Scientist: Which surface of the target, the dynein light chain roadblock, does this nanobody cover?

The target sequence is: LIVFLSCCSAEVEETLKRIQSQQGVQGIIIVNSEGIPIKTTLDNSSTVQYAGLIHQLVMKARSTVRDIDPQNDLTFLRVRSKKNEIMIAPDKDYFLIVIQNPSD

The starting nanobody is: EVQLVESGGGVVQPGGSLRLSCAASGFSIRYAMLYWYRQAAGIERELIASIFVGVLIDYVDSVKGRFTISRDNSENTMYLQMNSLRAEDTGLYYCATLRGRRNELPLVWGQGTLVTVSS

Predicted starting complex, target first:
């Protein structure tokens, strides 16, 4: 099930396109707190794949951080692999996911 | 609640410099999506600069090379360093951040700070 939600002013849309055009940026996805993609610069199938998998990963990372120290909370997650680095900024209301080339 | 307060505006001669501040409360700026906009009299408000996740920075062509975004995470404050100011840079400068509301991503705005570049 793919849900395309009206989320953003034209100005916000243009910002995502400009950032997407920067060297090294592969994609930008914004998902709501339930893991539903609300904005993306990638095709639909890639968006659904990233959003679903990253949502599960973030939930596990958040629970791990809280299980180790209940007074703590996840603020940022970075996953680096051979082909990319995925930066994930969770927030109360959304997760920002940026996929970019590895810096090295 | 999420609030943004701009400061640092003033009157400056062409070629001069100003540094604007955007103090944030109710959220951390460190990994946020943050923006600077400006609005001249009689013209639509325009985006001039943005910073995503603290590292992805974009400037519109008219300010590129003259304006620089920076931030201080310990003060939860974003800055806009404006150099080589021109008369056409005159306007009300706003910072904004993207906030989620269930299925929407509205911008939350500050009140603005006035920059006047006059000879």
């Amino acid at each position: 099930l793919i849900v395309f939600l009206s989320c953003c002013s034209a100005e916000v849309e243009e910002t995502l396109k400009r950032i997407q055009s920067q060297q090294g940026v592969q994609g930008i996805i914004i998902v709501n707190s339930e893991g539903i993609p609300i904005k993306t610069t990638l095709d639909n199938s890639s968006t659904v794949q990233y959003a679903g998998l990253i949502h599960q990963l973030v939930m596990k990372a958040r629970s791990t951080v809280r299980d180790i120290d209940p007074q703590n909370d996840l603020t940022f997650l970075r996953v680096r692999s051979k082909k990319n680095e995925i930066m994930i900024a969770p927030d109360k209301d959304y997760f920002l996911i940026v996929i970019q080339n590895p810096s090295d | 609640e999420v609030q943004l307060v701009e400061s640092g505006g003033g009157v400056v001669q062409p070629g001069g410099s100003l540094r604007l501040s955007c103090a944030a409360s109710g959220f951390s700026i460190r990994y946020a999506m943050l923006y600077w906009y400006r609005q001249a009299a009689g013209i639509e408000r325009e985006l001039i600069a943005s910073i995503f996740v603290g590292v992805l920075i974009d400037y519109v062509d008219s300010v590129k090379g003259r304006f620089t975004i920076s931030r201080d995470n310990s003060e939860n404050t974003m800055y806009l360093q404006m150099n080589s100011l021109r008369a056409e840079d005159t306007g009300l400068y706003y910072c904004a951040t993207l906030r989620g509301r269930r299925n929407e991503l509205p911008l939350v705005w500050g009140q603005g700070t006035l920059v006047t570049v006059s000879s």

Colleague: It covers a helix near the N-terminus, hydrophobic strands beside it and the surrounding loops. All structures and outcomes here are computed predictions, untested by experiment. Numbering runs sequentially along each chain, with no antibody scheme.

Scientist: What does L56Y/D58G do to the nanobody?

Colleague: In CDR2, L56 rests against target I19, V25 and V98, while D58 forms a salt bridge with target R18. The mutant badly underperforms the start in silico. No reliable binding mode emerges, and either mutation could be responsible.

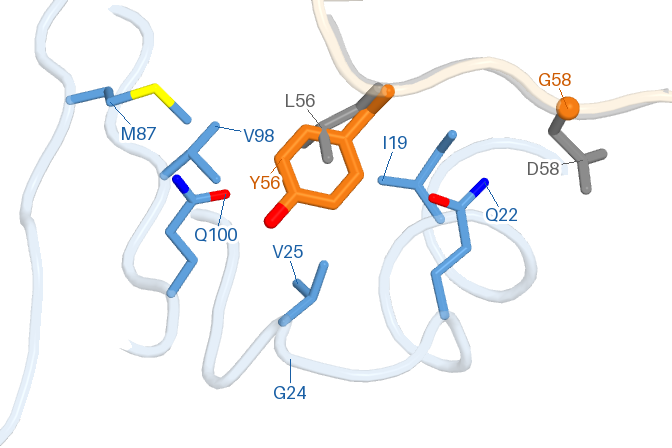
L56Y/D58G overlaid on the earlier pose near target I19, V25 and V98, with old side chains gray, new ones orange and target residues blue. Dashes in these pictures mark polar contacts in a single prediction; the text follows the consensus of the predictions, so the two can differ.

Scientist: And D58Q alone?

Colleague: This replaces the acid facing target R18 with a neutral amide. It also underperforms the start by a wide margin, leaving the nanobody's placement uncertain. That suggests the charge pair matters.

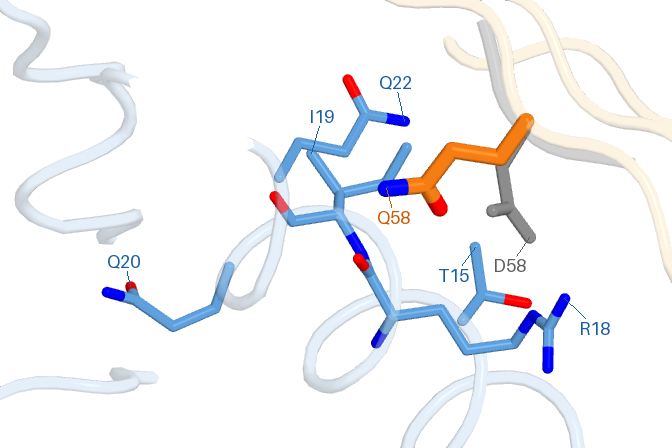
D58Q overlaid on the earlier pose, beside target R18 and Q22.

Scientist: What about D58G/R102K?

Colleague: D58 pairs with target R18, whereas R102 in CDR3 only grazes target N32. In silico, the mutant heavily underperforms the start and finds no dependable pose. Given D58Q, losing the acid is probably explanation enough.

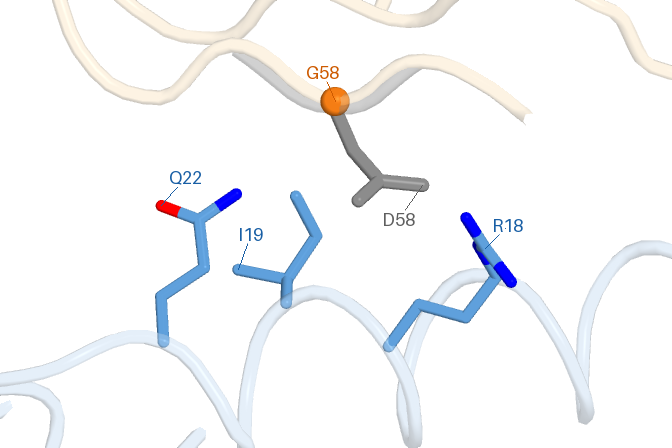
D58G overlaid on the earlier pose, near target R18, I19 and Q22.

Scientist: How does F52D/L107W fare?

Colleague: F52 in CDR2 lies on target helix residues T15, L16 and I19, and L107 in CDR3 meets target V12. The pair greatly underperforms the start, with no trustworthy complex. Burying a charge could be costly, as could fitting in tryptophan.

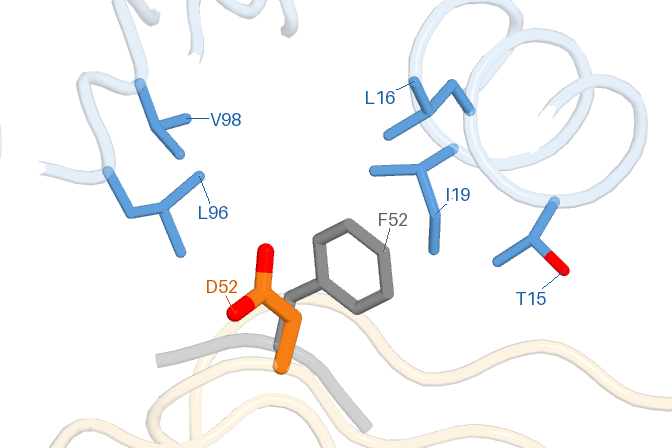
F52D overlaid on the earlier pose, facing target T15, L16 and I19.

Scientist: And V53L/R102N?

Colleague: V53 in CDR2 touches target strand residues M87 and L96, while R102 brushes target N32. This severely underperforms the start in silico. The pose is too uncertain for contacts to explain why.

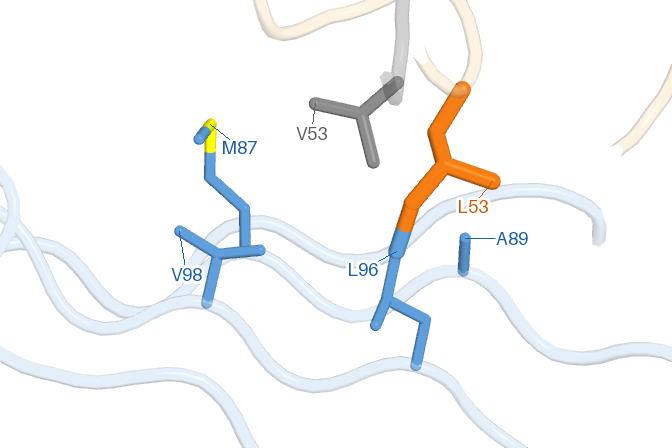
V53L beside target M87, A89, L96 and V98.

Scientist: What happens with F52V/G100L?

Colleague: F52 sits on the target helix, and G100 in CDR3 scarcely reaches target D93 and Y94. The mutant outperforms the start in silico and becomes the best design so far. V52 retains only target I19, but L100 nestles against target N32, I38, D93 and Y94. Filling that space plausibly helps, though the mutations' effects cannot be separated.

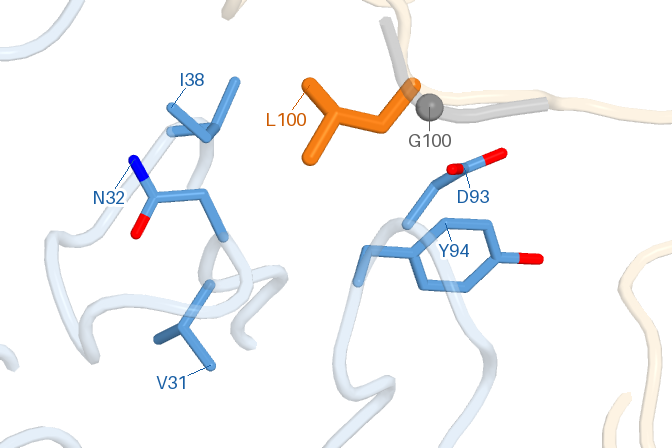
G100L among target N32, I38, D93 and Y94.

Scientist: Building on that, what about V53I/L105V?

Colleague: V53 contacts target M87 and L96, and L105 in CDR3 lies against target C7, C8, I30 and I38. The combination underperforms the best design so far. I53 adds target F76, A89 and V98, but V105 only skims its neighbors, and binder N103 loses its hydrogen bond to target N32. Valine may be too short at 105.

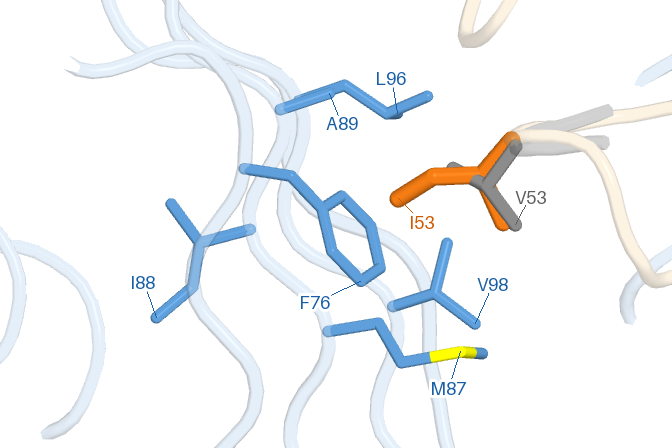
V53I near target F76, M87, A89, L96 and V98.

Scientist: And V53L by itself?

Colleague: It lengthens the side chain on target M87 and L96. In silico it roughly ties the best design so far and is not kept. Leucine also reaches target V98, while binder N103 slips off target L5, with no evident net benefit.

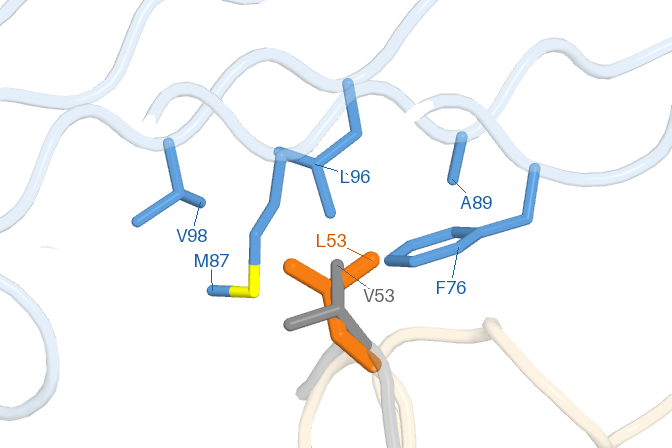
V53L facing target M87, L96 and V98.

Scientist: What about V53L/R102G?

Colleague: V53 has those same partners, and R102 now has no stable target contact. This mutant outperforms the best design so far, and both mutations carry forward. L53 again reaches target V98, and binder M33 gains target I30 and Y94, although N103's hydrogen bond goes. Since V53L alone is neutral, R102G appears to make the difference here. Glycine has no steady contact either, so it may act through loop shape.

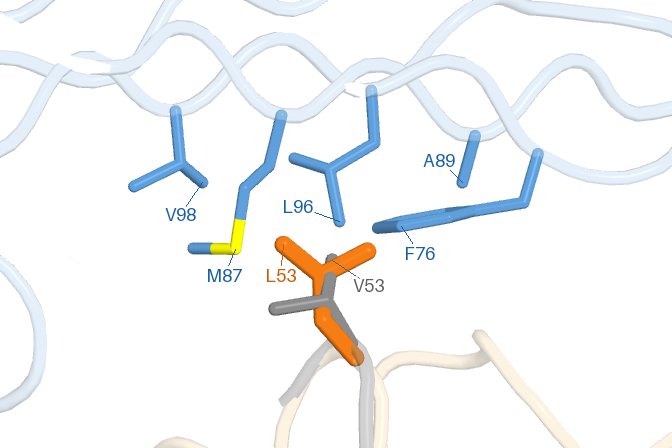
V53L with target F76, M87, L96 and V98.

Scientist: What does L56G do?

Colleague: At this stage L56 leans on target V98. The mutant underperforms drastically in silico, with no convincing binding mode. Glycine removes hydrophobic surface and may also loosen CDR2.

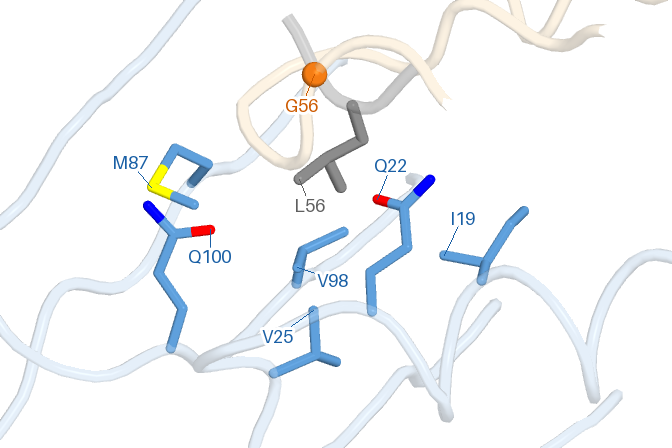
L56G near target I19, V25 and V98.

Scientist: And P106V?

Colleague: P106 in CDR3 makes no consistent target contact. Valine outperforms it in silico and is kept. V106 merely grazes target V12, but binder L105 gains target V12 and K39, and binder N103 regains its hydrogen bond to target N32. Replacing proline probably lets the neighbors settle better.

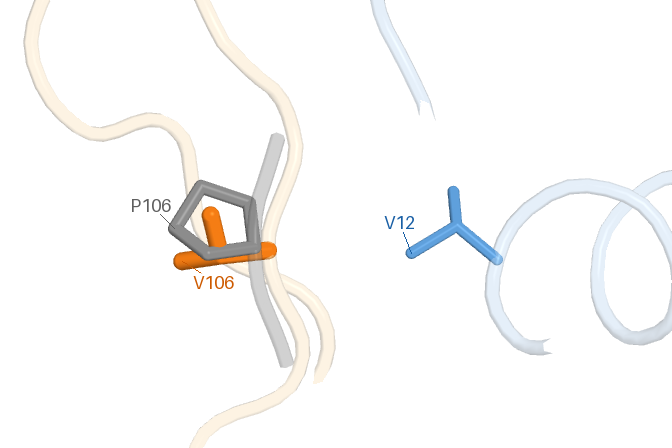
P106V beside target V12.

Scientist: How about Y59D/N103I?

Colleague: Y59 in CDR2 hydrogen-bonds through its backbone to target R18, while N103 bonds to target N32 and touches I38. The mutant underperforms the best design so far. D59 preserves the backbone bond, but I103 only brushes target C7 and I38. Losing the amide may contribute, though Y59D could matter too.

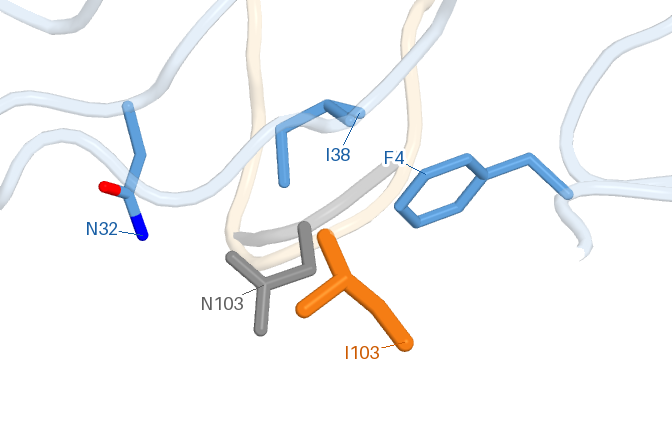
N103I near target F4, N32 and I38.

Scientist: What comes of Y31R/L107V?

Colleague: Y31 in CDR1 rests on target T75 and F76, and L107 spans target E11, V12 and T15. In silico, this pair underperforms. R31 trades target T75 for A89, V107 loses target T15, and the salt bridge from binder R45 to target E11 disappears. Reduced helix coverage or the missing aromatic ring could explain it.

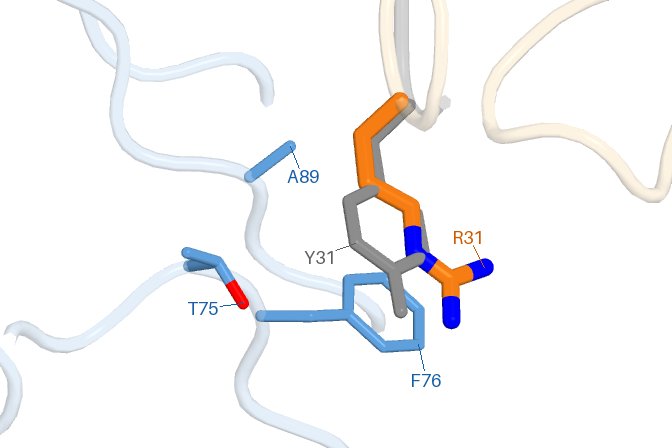
Y31R beside target T75, F76 and A89.

Scientist: And R101P?

Colleague: R101 in CDR3 has no regular partner on the target. The mutant comes out about level with the best design so far and is not adopted. Proline hardly reaches target D93, suggesting this side chain contributes little to the interface.

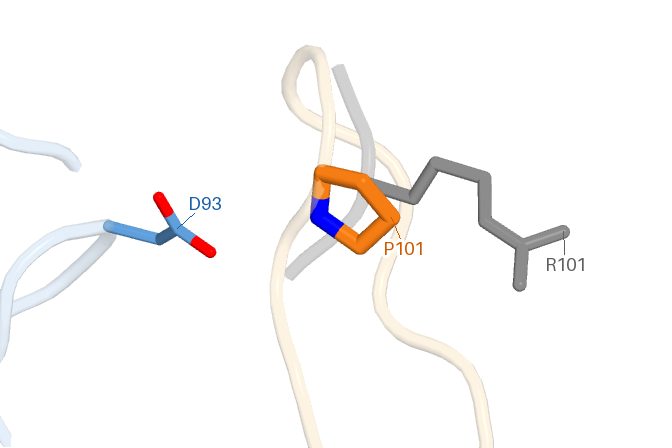
R101P near target D93.

Scientist: What about Y35R/I57L?

Colleague: Y35 in CDR1 sits against target T15, and the backbone of I57 in CDR2 bonds to target Q22. The mutant underperforms sharply in silico. L57 keeps that bond, and R35 hydrogen-bonds to target T15 and the E11 backbone. However, binder R45 loses its salt bridge, and binder M33 loses target I30 and Y94. Those losses may outweigh the new bonds.

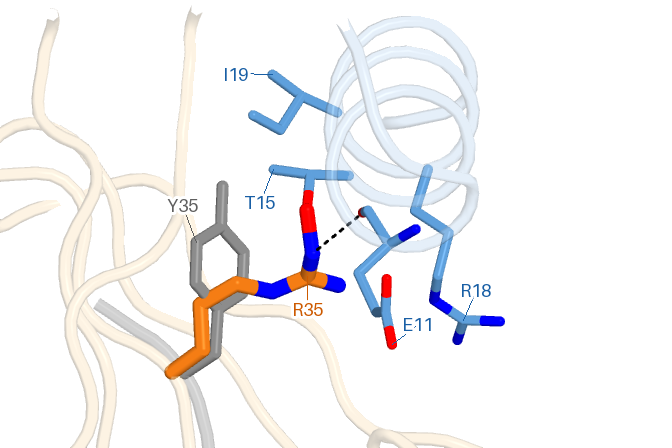
Y35R alongside target E11, T15, R18 and I19.

Scientist: And Y35R/L98I?

Colleague: Y35 touches target T15, and L98 in CDR3 touches target V12 and L16. This underperforms the best design so far as well. I98 exchanges target L16 for T15 and adds a backbone bond to target Y94. R35 makes the same bonds as before, and R45's bridge again vanishes. That casts suspicion on Y35R, although it never appears alone.

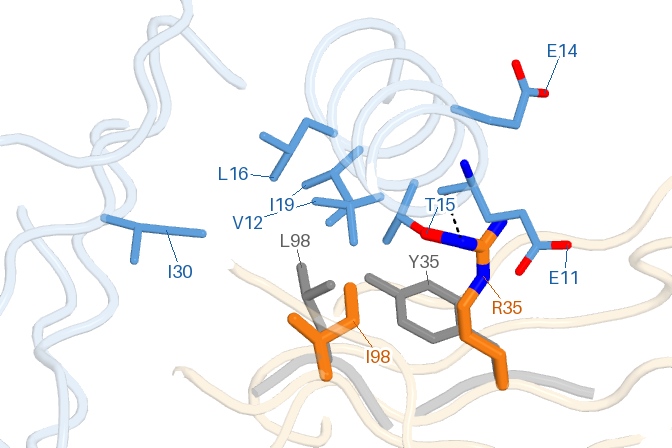
Y35R/L98I near target E11, V12, T15 and L16.

Scientist: How does I57Y/N103Y do?

Colleague: I57 makes its backbone bond to target Q22, and N103 engages target N32 and I38. The result is essentially unchanged in silico, and neither mutation is kept. Y57 retains the backbone bond, while Y103 stays on target I38 without bonding to N32. That bond seems dispensable here, perhaps because packing compensates.

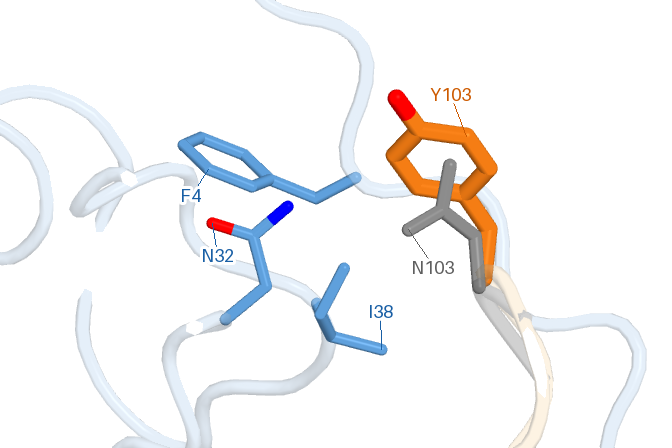
N103Y beside target F4, N32 and I38.

Scientist: Which design is best overall?

Colleague: The one carrying F52V/V53L/G100L/R102G/P106V. It far outperforms the start in silico, with a confidently predicted interface.

Its sequence is: EVQLVESGGGVVQPGGSLRLSCAASGFSIRYAMLYWYRQAAGIERELIASIVLGVLIDYVDSVKGRFTISRDNSENTMYLQMNSLRAEDTGLYYCATLRLRGNELVLVWGQGTLVTVSS

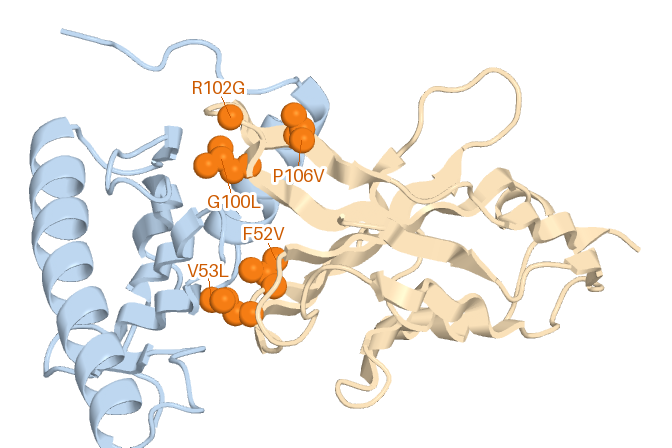
The final complex, with the target pale blue, the binder pale orange and side chains that differ from the start as orange spheres.

Scientist: So what does this target want from a binder?

Colleague: The predictions favor hydrophobic packing bordered by salt bridges. In CDR2, the clearest preferences are an acid at 58 facing target R18 and leucine over glycine at 56. Aliphatic residues at binder 52 and 53 cover target I19 and the strands, while 57 and 59 bond through their backbones.

In CDR3, the favored design has leucines at 98, 105 and 107 around target V12, and at 100 against target I38 and Y94. Glycine at 102 and valine at 106 probably help position them. Binder R45 pairs with target E11, and binder R99 with target D91 and D93.

The predictions argue against neutralizing binder D58 or stripping away L56's side chain. More tentatively, since the evidence comes from paired mutations, they disfavor charges at binder 31, 35 and 52, and shorter side chains at 105 and 107.